Researcher: What surface does this nanobody cover on its target, bacterial small-subunit ribosomal protein S1p?

Target sequence: MSENANNENNDLLDALNSVSEVNVGDVVSAEVLAIDDNQQLIVGIEGAGVEGVVPQRELASDQDVKDIKIGDKLQLVVTSRIGSDKEGGSYLLSSRRYKLVRFGTN

Starting nanobody: QVQLVESGGGLVRTGGSLRLSCAASGSNLSFLMTKWYRQAPGLQREWIATIYDNGLTRYASSVEGRFTGSRENEETVYLYLNNLEPEDTAVYYCEVLVSDDLRVYWGQGTQVTVSS

This is the structural model for those sequences.
């Protein structure tokens, strides 16, 4: 369900972009938008038009932030929602948790 | 330990402007993500803005075009409120995800009152 409260042009743009819901526990694909001064990742959740954060400690043990570049794609698990479950929500995400979900405990 | 303080509220006439700030005190911590909320008497808390530490911002439709958030430094975020209307009267709160411990903290709020 797209989030749209404005006009016909916004409705059309949302339909063209095919926005998906994001729920805790979901596996999502996300694109790295920035790496902050504390080596956390700001990511865009693909298909959803919302942002999330991957804390450095939630990178998998075989990932190093110095090897991650803006534009890289990651598979992540949504671990929590911060803020509204409608407009204004943001998400914490985990690569470490994704690997546990897909491959089991290390 | 970590104490967040909102400030900058006050009484202003319709069409006026205010700058709110959300700042940590007594701590050397980094704000990873700051969300602003407001709550008018008898109403549920309303999300109004998100500011990430990379400069990305998001706004509720009710305030977009009128409010602007910016990160001043690692421990301080501003919210500029422009073209204020009486319906913007509320207590404004910040909610901060702190990078160092990945905990969410809230301030005590700052009152904004817009007179007609």
């Amino acid at each position: 369900m797209s989030e749209n409260a404005n006009n016909e042009n916004n409705d059309l743009l949302d339909a063209l972009n095919s926005v998906s819901e994001v729920n805790v526990g979901d596996v999502v694909s996300a694109e790295v938008l920035a790496i902050d001064d504390n080596q956390q990742l700001i990511v865009g959740i693909e298909g959803a038009g919302v942002e999330g954060v991957v804390p450095q400690r939630e990178l998998a043990s075989d990932q190093d932030v110095k090897d991650i570049k803006i534009g890289d794609k990651l598979q992540l698990v949504v671990t929590s929602r911060i803020g509204s479950d409608k407009e204004g929500g943001s998400y914490l995400l985990s690569s470490r948790r994704y690997k546990l979900v897909r491959f089991g405990t290390n | 330990q970590v104490q967040l303080v909102e400030s900058g509220g006050g009484l202003v006439r319709t069409g006026g402007s205010l700058r709110l700030s959300c700042a940590a005190s007594g701590s050397n911590l980094s704000f990873l993500m700051t969300k602003w909320y407001r709550q008018a008497p008898g109403l549920q808390r309303e999300w109004i803005a998100t500011i990430y530490d990379n400069g990305l911002t998001r706004y509720a439709s009710s305030v977009e075009g009128r409010f602007t958030g910016s990160r001043e430094n690692e421990e301080t975020v501003y919210l500029y409120l422009n073209n204020l209307e009486p319906e913007d009267t509320a207590v404004y709160y910040c909610e901060v995800l702190v990078s160092d411990d990945l905990r969410v903290y809230w301030g005590q709020g700052t009152q904004v009152t817009v007179s007609s």

Modeller: It covers strands with exposed hydrophobic side chains, bordered by acidic residues and a glycine-rich loop. Every structure and outcome here is a computed prediction, with no binding measurements behind it. Numbering is sequential along each chain rather than by an antibody scheme.

Researcher: The first trial swaps binder residues Tyr59→Trp/Leu97→Tyr/Asp101→Ala. Leu97 in CDR3 rests against target Ile82, while Tyr59 and Asp101 graze target Glu87 and Arg57, respectively. What happens?

Modeller: It ranks far lower, with no reliable pose, and no single swap can be blamed. The start remains the template, meaning the best design so far.

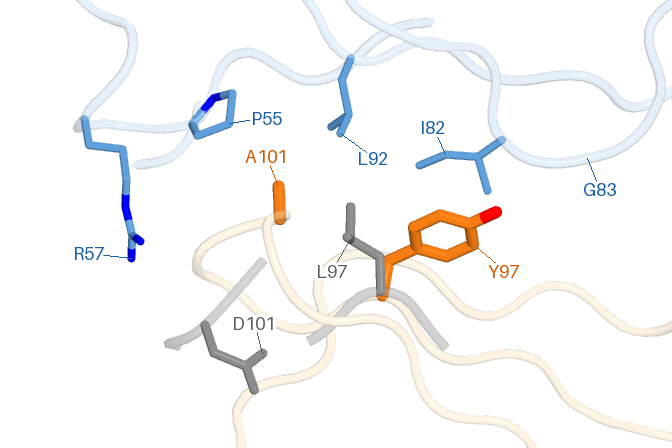
Leu97→Tyr/Asp101→Ala overlaid on the earlier pose near target Arg57 and Ile82, with old side chains gray, new ones orange and target residues blue. Dashes in these pictures mark polar contacts in a single prediction; a bond that most other predictions lack is treated as absent in the text.

Researcher: And Lys35→Tyr/Arg58→Phe/Tyr59→Trp? Lys35 in CDR1 touches target Ile82 and hydrogen-bonds to Ser90 and the Gly88 backbone. Binder Arg58 in CDR2 forms a salt bridge with target Glu51.

Modeller: This is predicted to be very damaging, and the binder cannot be placed confidently. Removing two polar anchors together is a plausible cause.

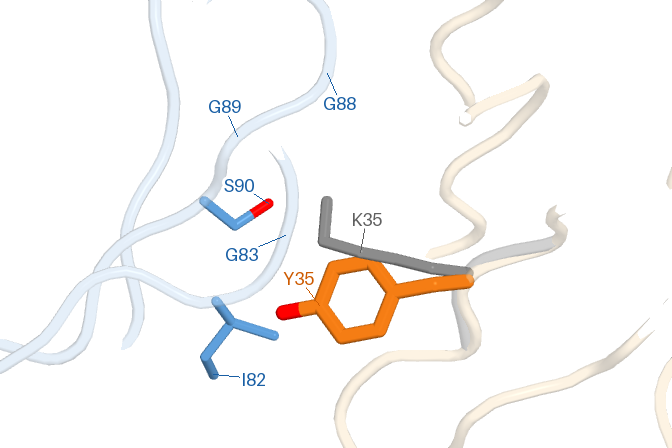
Lys35→Tyr overlaid on the earlier pose near target Ile82, Gly88 and Ser90.

Researcher: What about Asn54→Ala/Leu56→Phe/Asp100→Glu? In CDR2, Asn54 meets target Ala34 and Ile42, and Leu56 meets target Glu51. The Asp100 backbone hydrogen-bonds to target Arg57.

Modeller: It ranks higher and becomes the template. Ala54 touches target Asp36, Glu100 only brushes Arg57, and Phe56 spreads across target Asn9, Leu33, Ile42 and Glu51. The ring may bury more hydrophobic surface, though its contribution is not isolated.

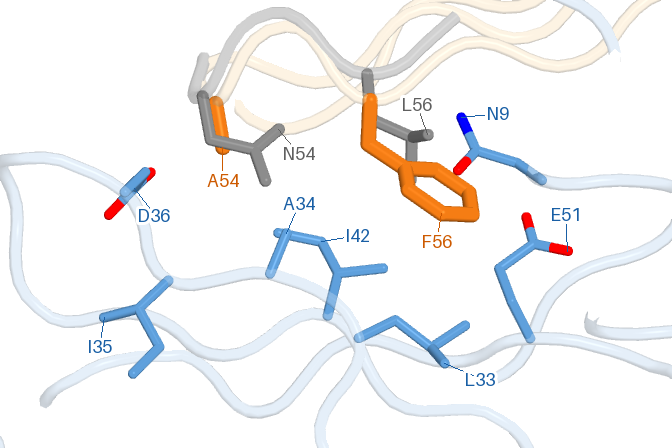
Asn54→Ala/Leu56→Phe beside target Leu33, Asp36, Ile42 and Glu51.

Researcher: Binder Arg58 now touches target Leu13 and pairs with Glu51. How does Arg58→Lys fare?

Modeller: It is predicted to be tolerated, ranking about level, so the template keeps arginine. Lysine preserves the salt bridge and hydrogen-bonds to the target's Gly49 backbone, suggesting that either positive side chain serves.

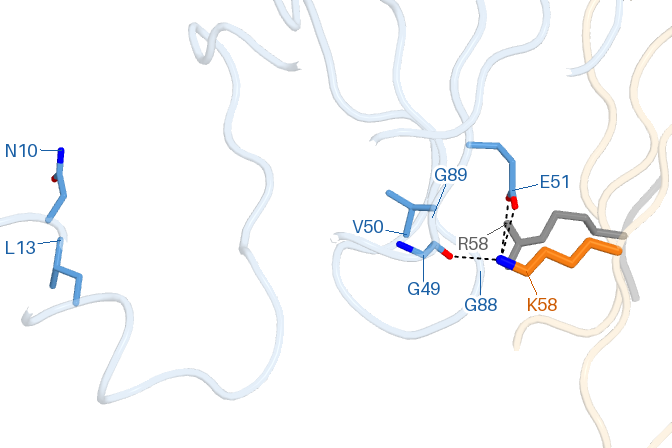
Arg58→Lys beside target Leu13, Gly49 and Glu51.

Researcher: And Lys35→Val? The lysine lies against target Ile82 and Gly83, still bonding to Gly88 and Ser90.

Modeller: That is predicted to destabilize the complex greatly. Valine scarcely reaches the target and cannot make those hydrogen bonds. New contacts from binder Tyr37 and Trp47 apparently fail to compensate.

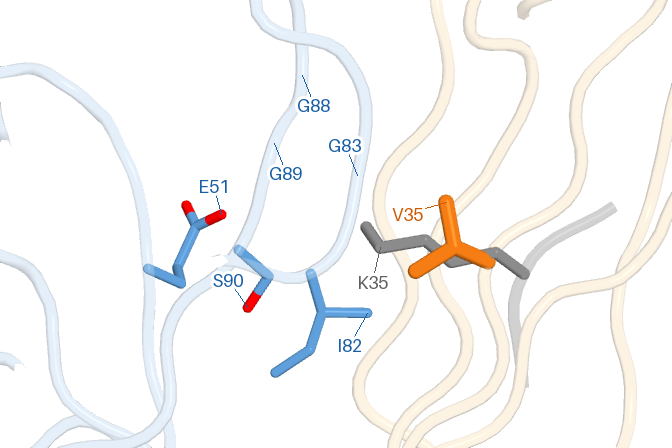
Lys35→Val beside target Ile82, Gly83, Gly88 and Ser90.

Researcher: What does Phe56→Tyr do to the ring covering target Asn9, Leu33, Ile42 and Glu51?

Modeller: The ranking is essentially unchanged, and phenylalanine stays. Tyrosine retains the Leu33 and Glu51 contacts, so its hydroxyl seems to offer no net benefit.

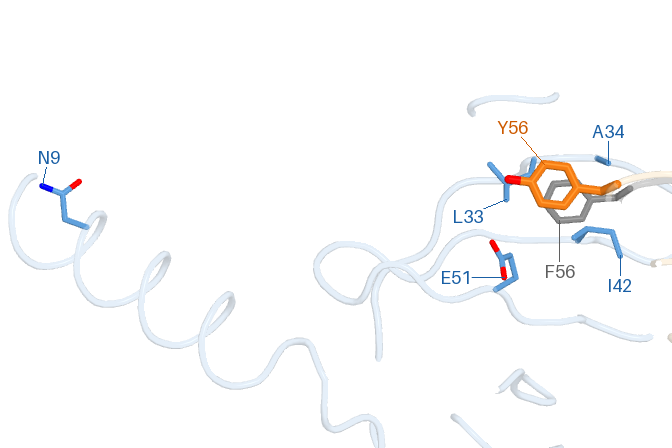
Phe56→Tyr beside target Leu33, Ile42 and Glu51.

Researcher: How about Asp101→Gly, where the aspartate just skims target Arg57?

Modeller: It ranks far lower. Glycine makes no lasting contact, and binder Lys35, Tyr52 and Phe56 each lose one. Similar losses occur in tolerated swaps, so the contacts do not explain this; perhaps CDR3 becomes too flexible.

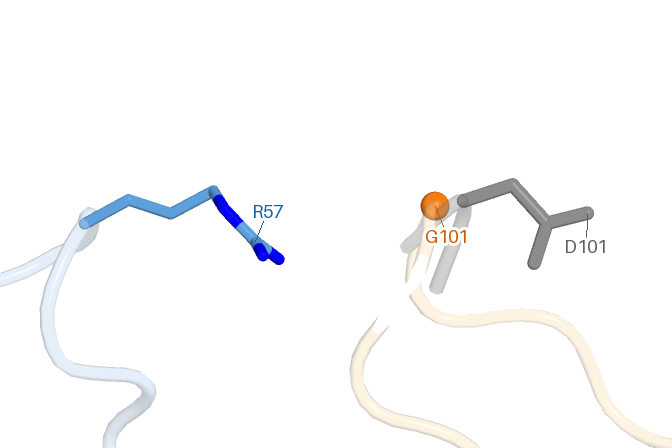
Asp101→Gly beside target Arg57.

Researcher: And Arg58→Leu, at the salt bridge to target Glu51?

Modeller: The swap is predicted to be severely damaging, leaving no dependable pose. Since lysine is tolerated, the likely requirement is a long, positive side chain.

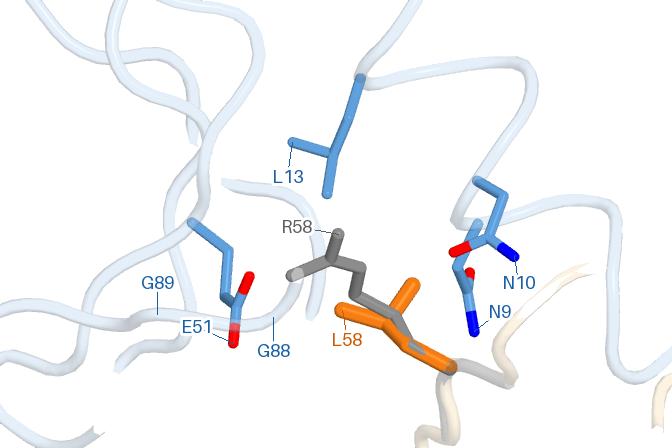
Arg58→Leu overlaid on the earlier pose near target Leu13 and Glu51.

Researcher: Ser30→Tyr/Gly55→Asp changes CDR1 and CDR2 residues that lack consistent target contacts. What follows?

Modeller: The pair is predicted to be advantageous and is carried forward. Tyr30 reaches target Asp36 and Asn38, while binder Met33 and Tyr52 gain contact with target Val53. Asp55 has no steady partner. The tyrosine may extend the interface, but either swap could contribute.

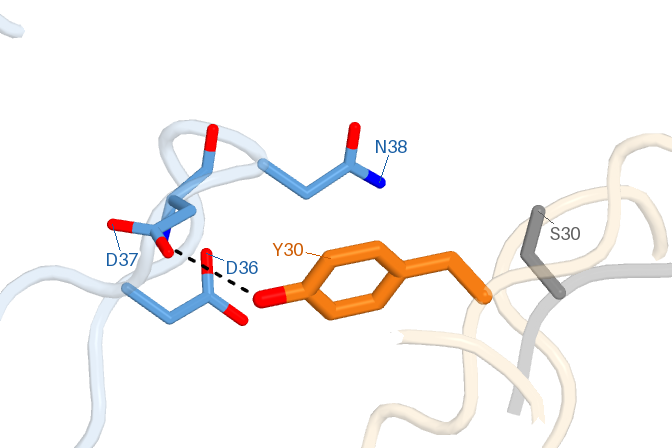
Ser30→Tyr beside target Asp36, Asp37 and Asn38.

Researcher: What of Met33→Ala/Lys35→Thr? Met33 in CDR1 sits against target Val53, Ile82 and Ser90, and Lys35 has its two hydrogen bonds.

Modeller: It ranks much lower. Neither replacement holds a target contact, the pose shifts, and framework Trp47 leaves target Glu87. Both new side chains are probably too short.

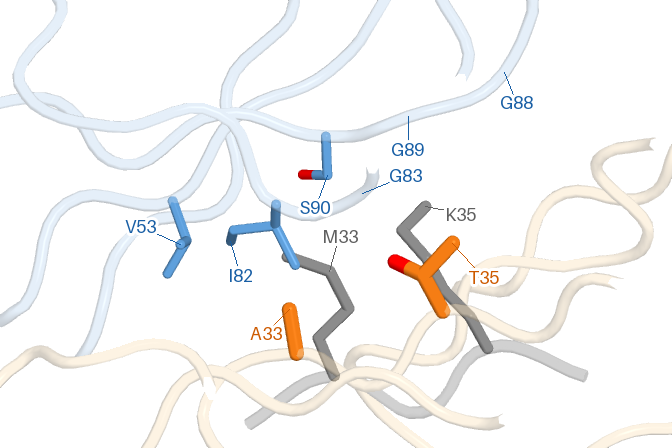
Met33→Ala/Lys35→Thr beside target Val53, Ile82, Gly88 and Ser90.

Researcher: And Tyr30→Arg/Thr50→Leu/Glu100→Thr? Tyr30 lies on target Asp36 and Asn38, Thr50 in CDR2 grazes target Gly88 and Ser90, and Glu100 brushes target Arg57.

Modeller: Together they are predicted to destabilize the complex strongly. In a shifted pose, Arg30 finds no stable partner, Leu50 meets target Glu51, and Thr100 skims Asn38. Binder Met33 loses target Val53 and Ile82, which may explain the drop without singling out a swap.

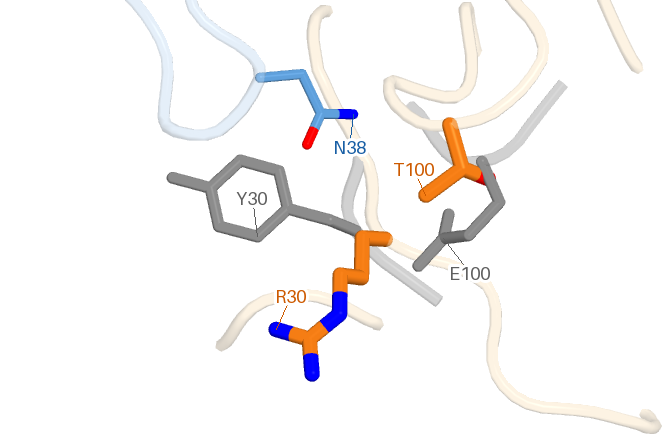
Tyr30→Arg/Glu100→Thr near target Asn38, with the old binder overlaid on the new pose.

Researcher: Tyr52 in CDR2 contacts target Ile42, Glu51 and Val53 and hydrogen-bonds to Ser90. What does Tyr52→Lys do?

Modeller: It ranks far below the template. Lysine lies against target Asp36 and Ile42, and the binder moves, its Met33 losing target Ile82 and Ser90. A flexible, charged chain probably cannot replace the ring's packing and hydroxyl bond, even near acidic residues.

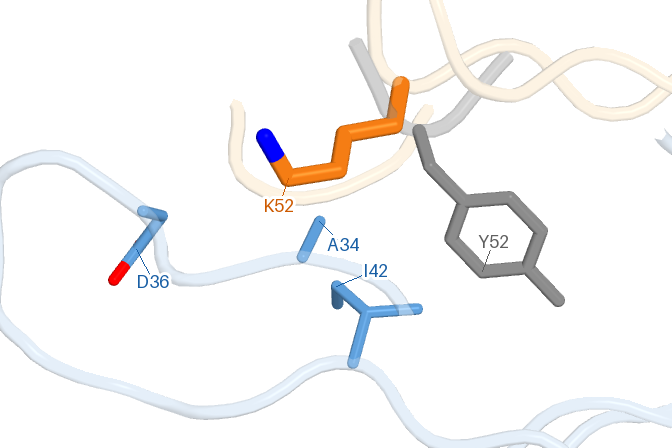
Tyr52→Lys near target Ala34, Asp36 and Ile42, with the old binder overlaid on the new pose.

Researcher: How about Phe56→Thr/Glu95→His? Phe56 covers target Leu33, Ile42 and Glu51, while Glu95 in CDR3 lightly touches target Ile82 and Gly83.

Modeller: That is predicted to be highly damaging. The pose changes, with Thr56 just reaching target Leu33 and His95 grazing target Glu87 and Gly88. Losing the ring's coverage may matter, although histidine could also be responsible.

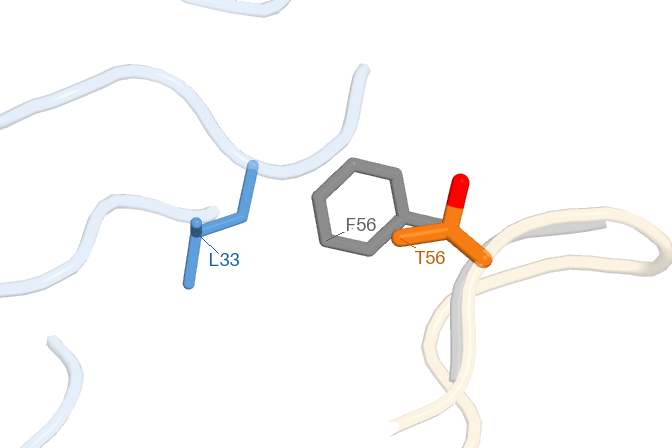
Phe56→Thr near target Leu33, with the old binder overlaid on the new pose.

Researcher: And Leu97→Glu? In this template, the leucine rests on target Leu92.

Modeller: It ranks far lower, and no trustworthy pose emerges. Burying a carboxylate against this hydrophobic patch is probably costly, because it must shed water.

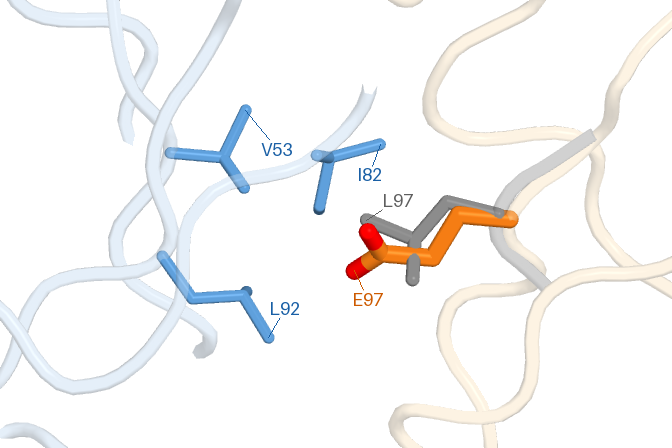
Leu97→Glu overlaid on the earlier pose near target Val53, Ile82 and Leu92.

Researcher: What about Asp53→Leu in CDR2, where the aspartate lies against target Asp36?

Modeller: It is predicted to stabilize the complex and joins the template. Leucine touches target Asp36 and Ile42, and framework Arg71 gains a salt bridge to Asp36. The swap likely relieves repulsion between two acids while adding hydrophobic contact.

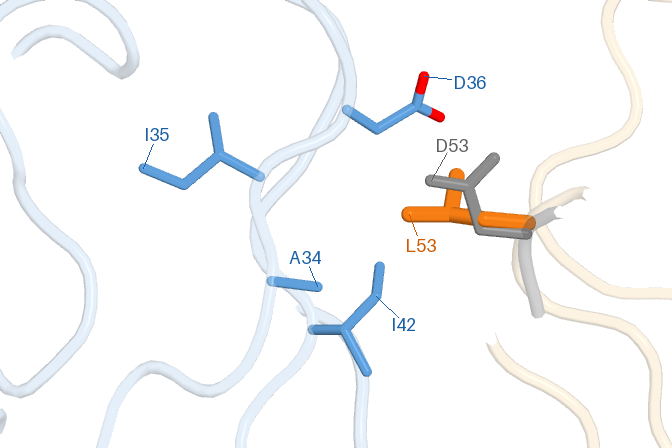
Asp53→Leu beside target Ala34, Asp36 and Ile42.

Researcher: Binder Tyr30 now contacts target Gln39 and hydrogen-bonds to Asp36. How does Tyr30→Phe fare?

Modeller: It ranks about the same, so tyrosine stays. Phenylalanine keeps only the Gln39 contact, and binder Leu102 gains one with target Glu58. The hydroxyl appears dispensable.

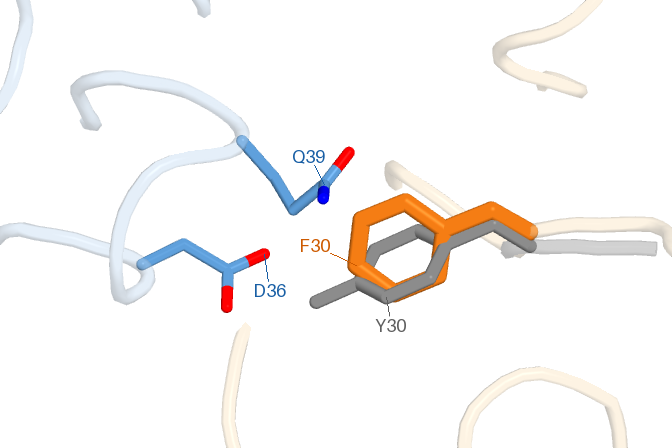
Tyr30→Phe beside target Asp36 and Gln39.

Researcher: Which design ranks highest overall?

Modeller: The one carrying Ser30→Tyr/Asp53→Leu/Asn54→Ala/Gly55→Asp/Leu56→Phe/Asp100→Glu. It ranks far higher than the start, with a confidently predicted interface.

Its sequence: QVQLVESGGGLVRTGGSLRLSCAASGSNLYFLMTKWYRQAPGLQREWIATIYLADFTRYASSVEGRFTGSRENEETVYLYLNNLEPEDTAVYYCEVLVSEDLRVYWGQGTQVTVSS

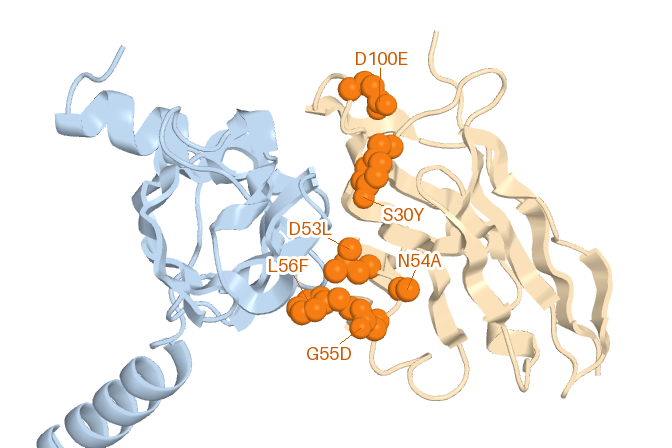
The final complex, with the target pale blue, the binder pale orange and side chains that differ from the start as orange spheres.

Researcher: What does this target want from a binder?

Modeller: The predictions favor a hydrophobic center held by polar anchors. Binder Met33, Tyr52 and Leu97 together cover target Ile42, Val53 and Ile82. The binder's position 35 favors lysine, which reaches target Gly88 and Ser90, and its position 58 favors arginine or lysine to pair with target Glu51.

Around that center, the favored binder has leucine at 53 and either tyrosine or phenylalanine at 30 and 56, though the gains with those rings come only from combined swaps.

The predictions argue against acids at binder positions 53 and 97, a short side chain at 35, lysine at 52 and loss of the positive charge at 58. They also disfavor glycine at 101, even though the aspartate there hardly meets the target.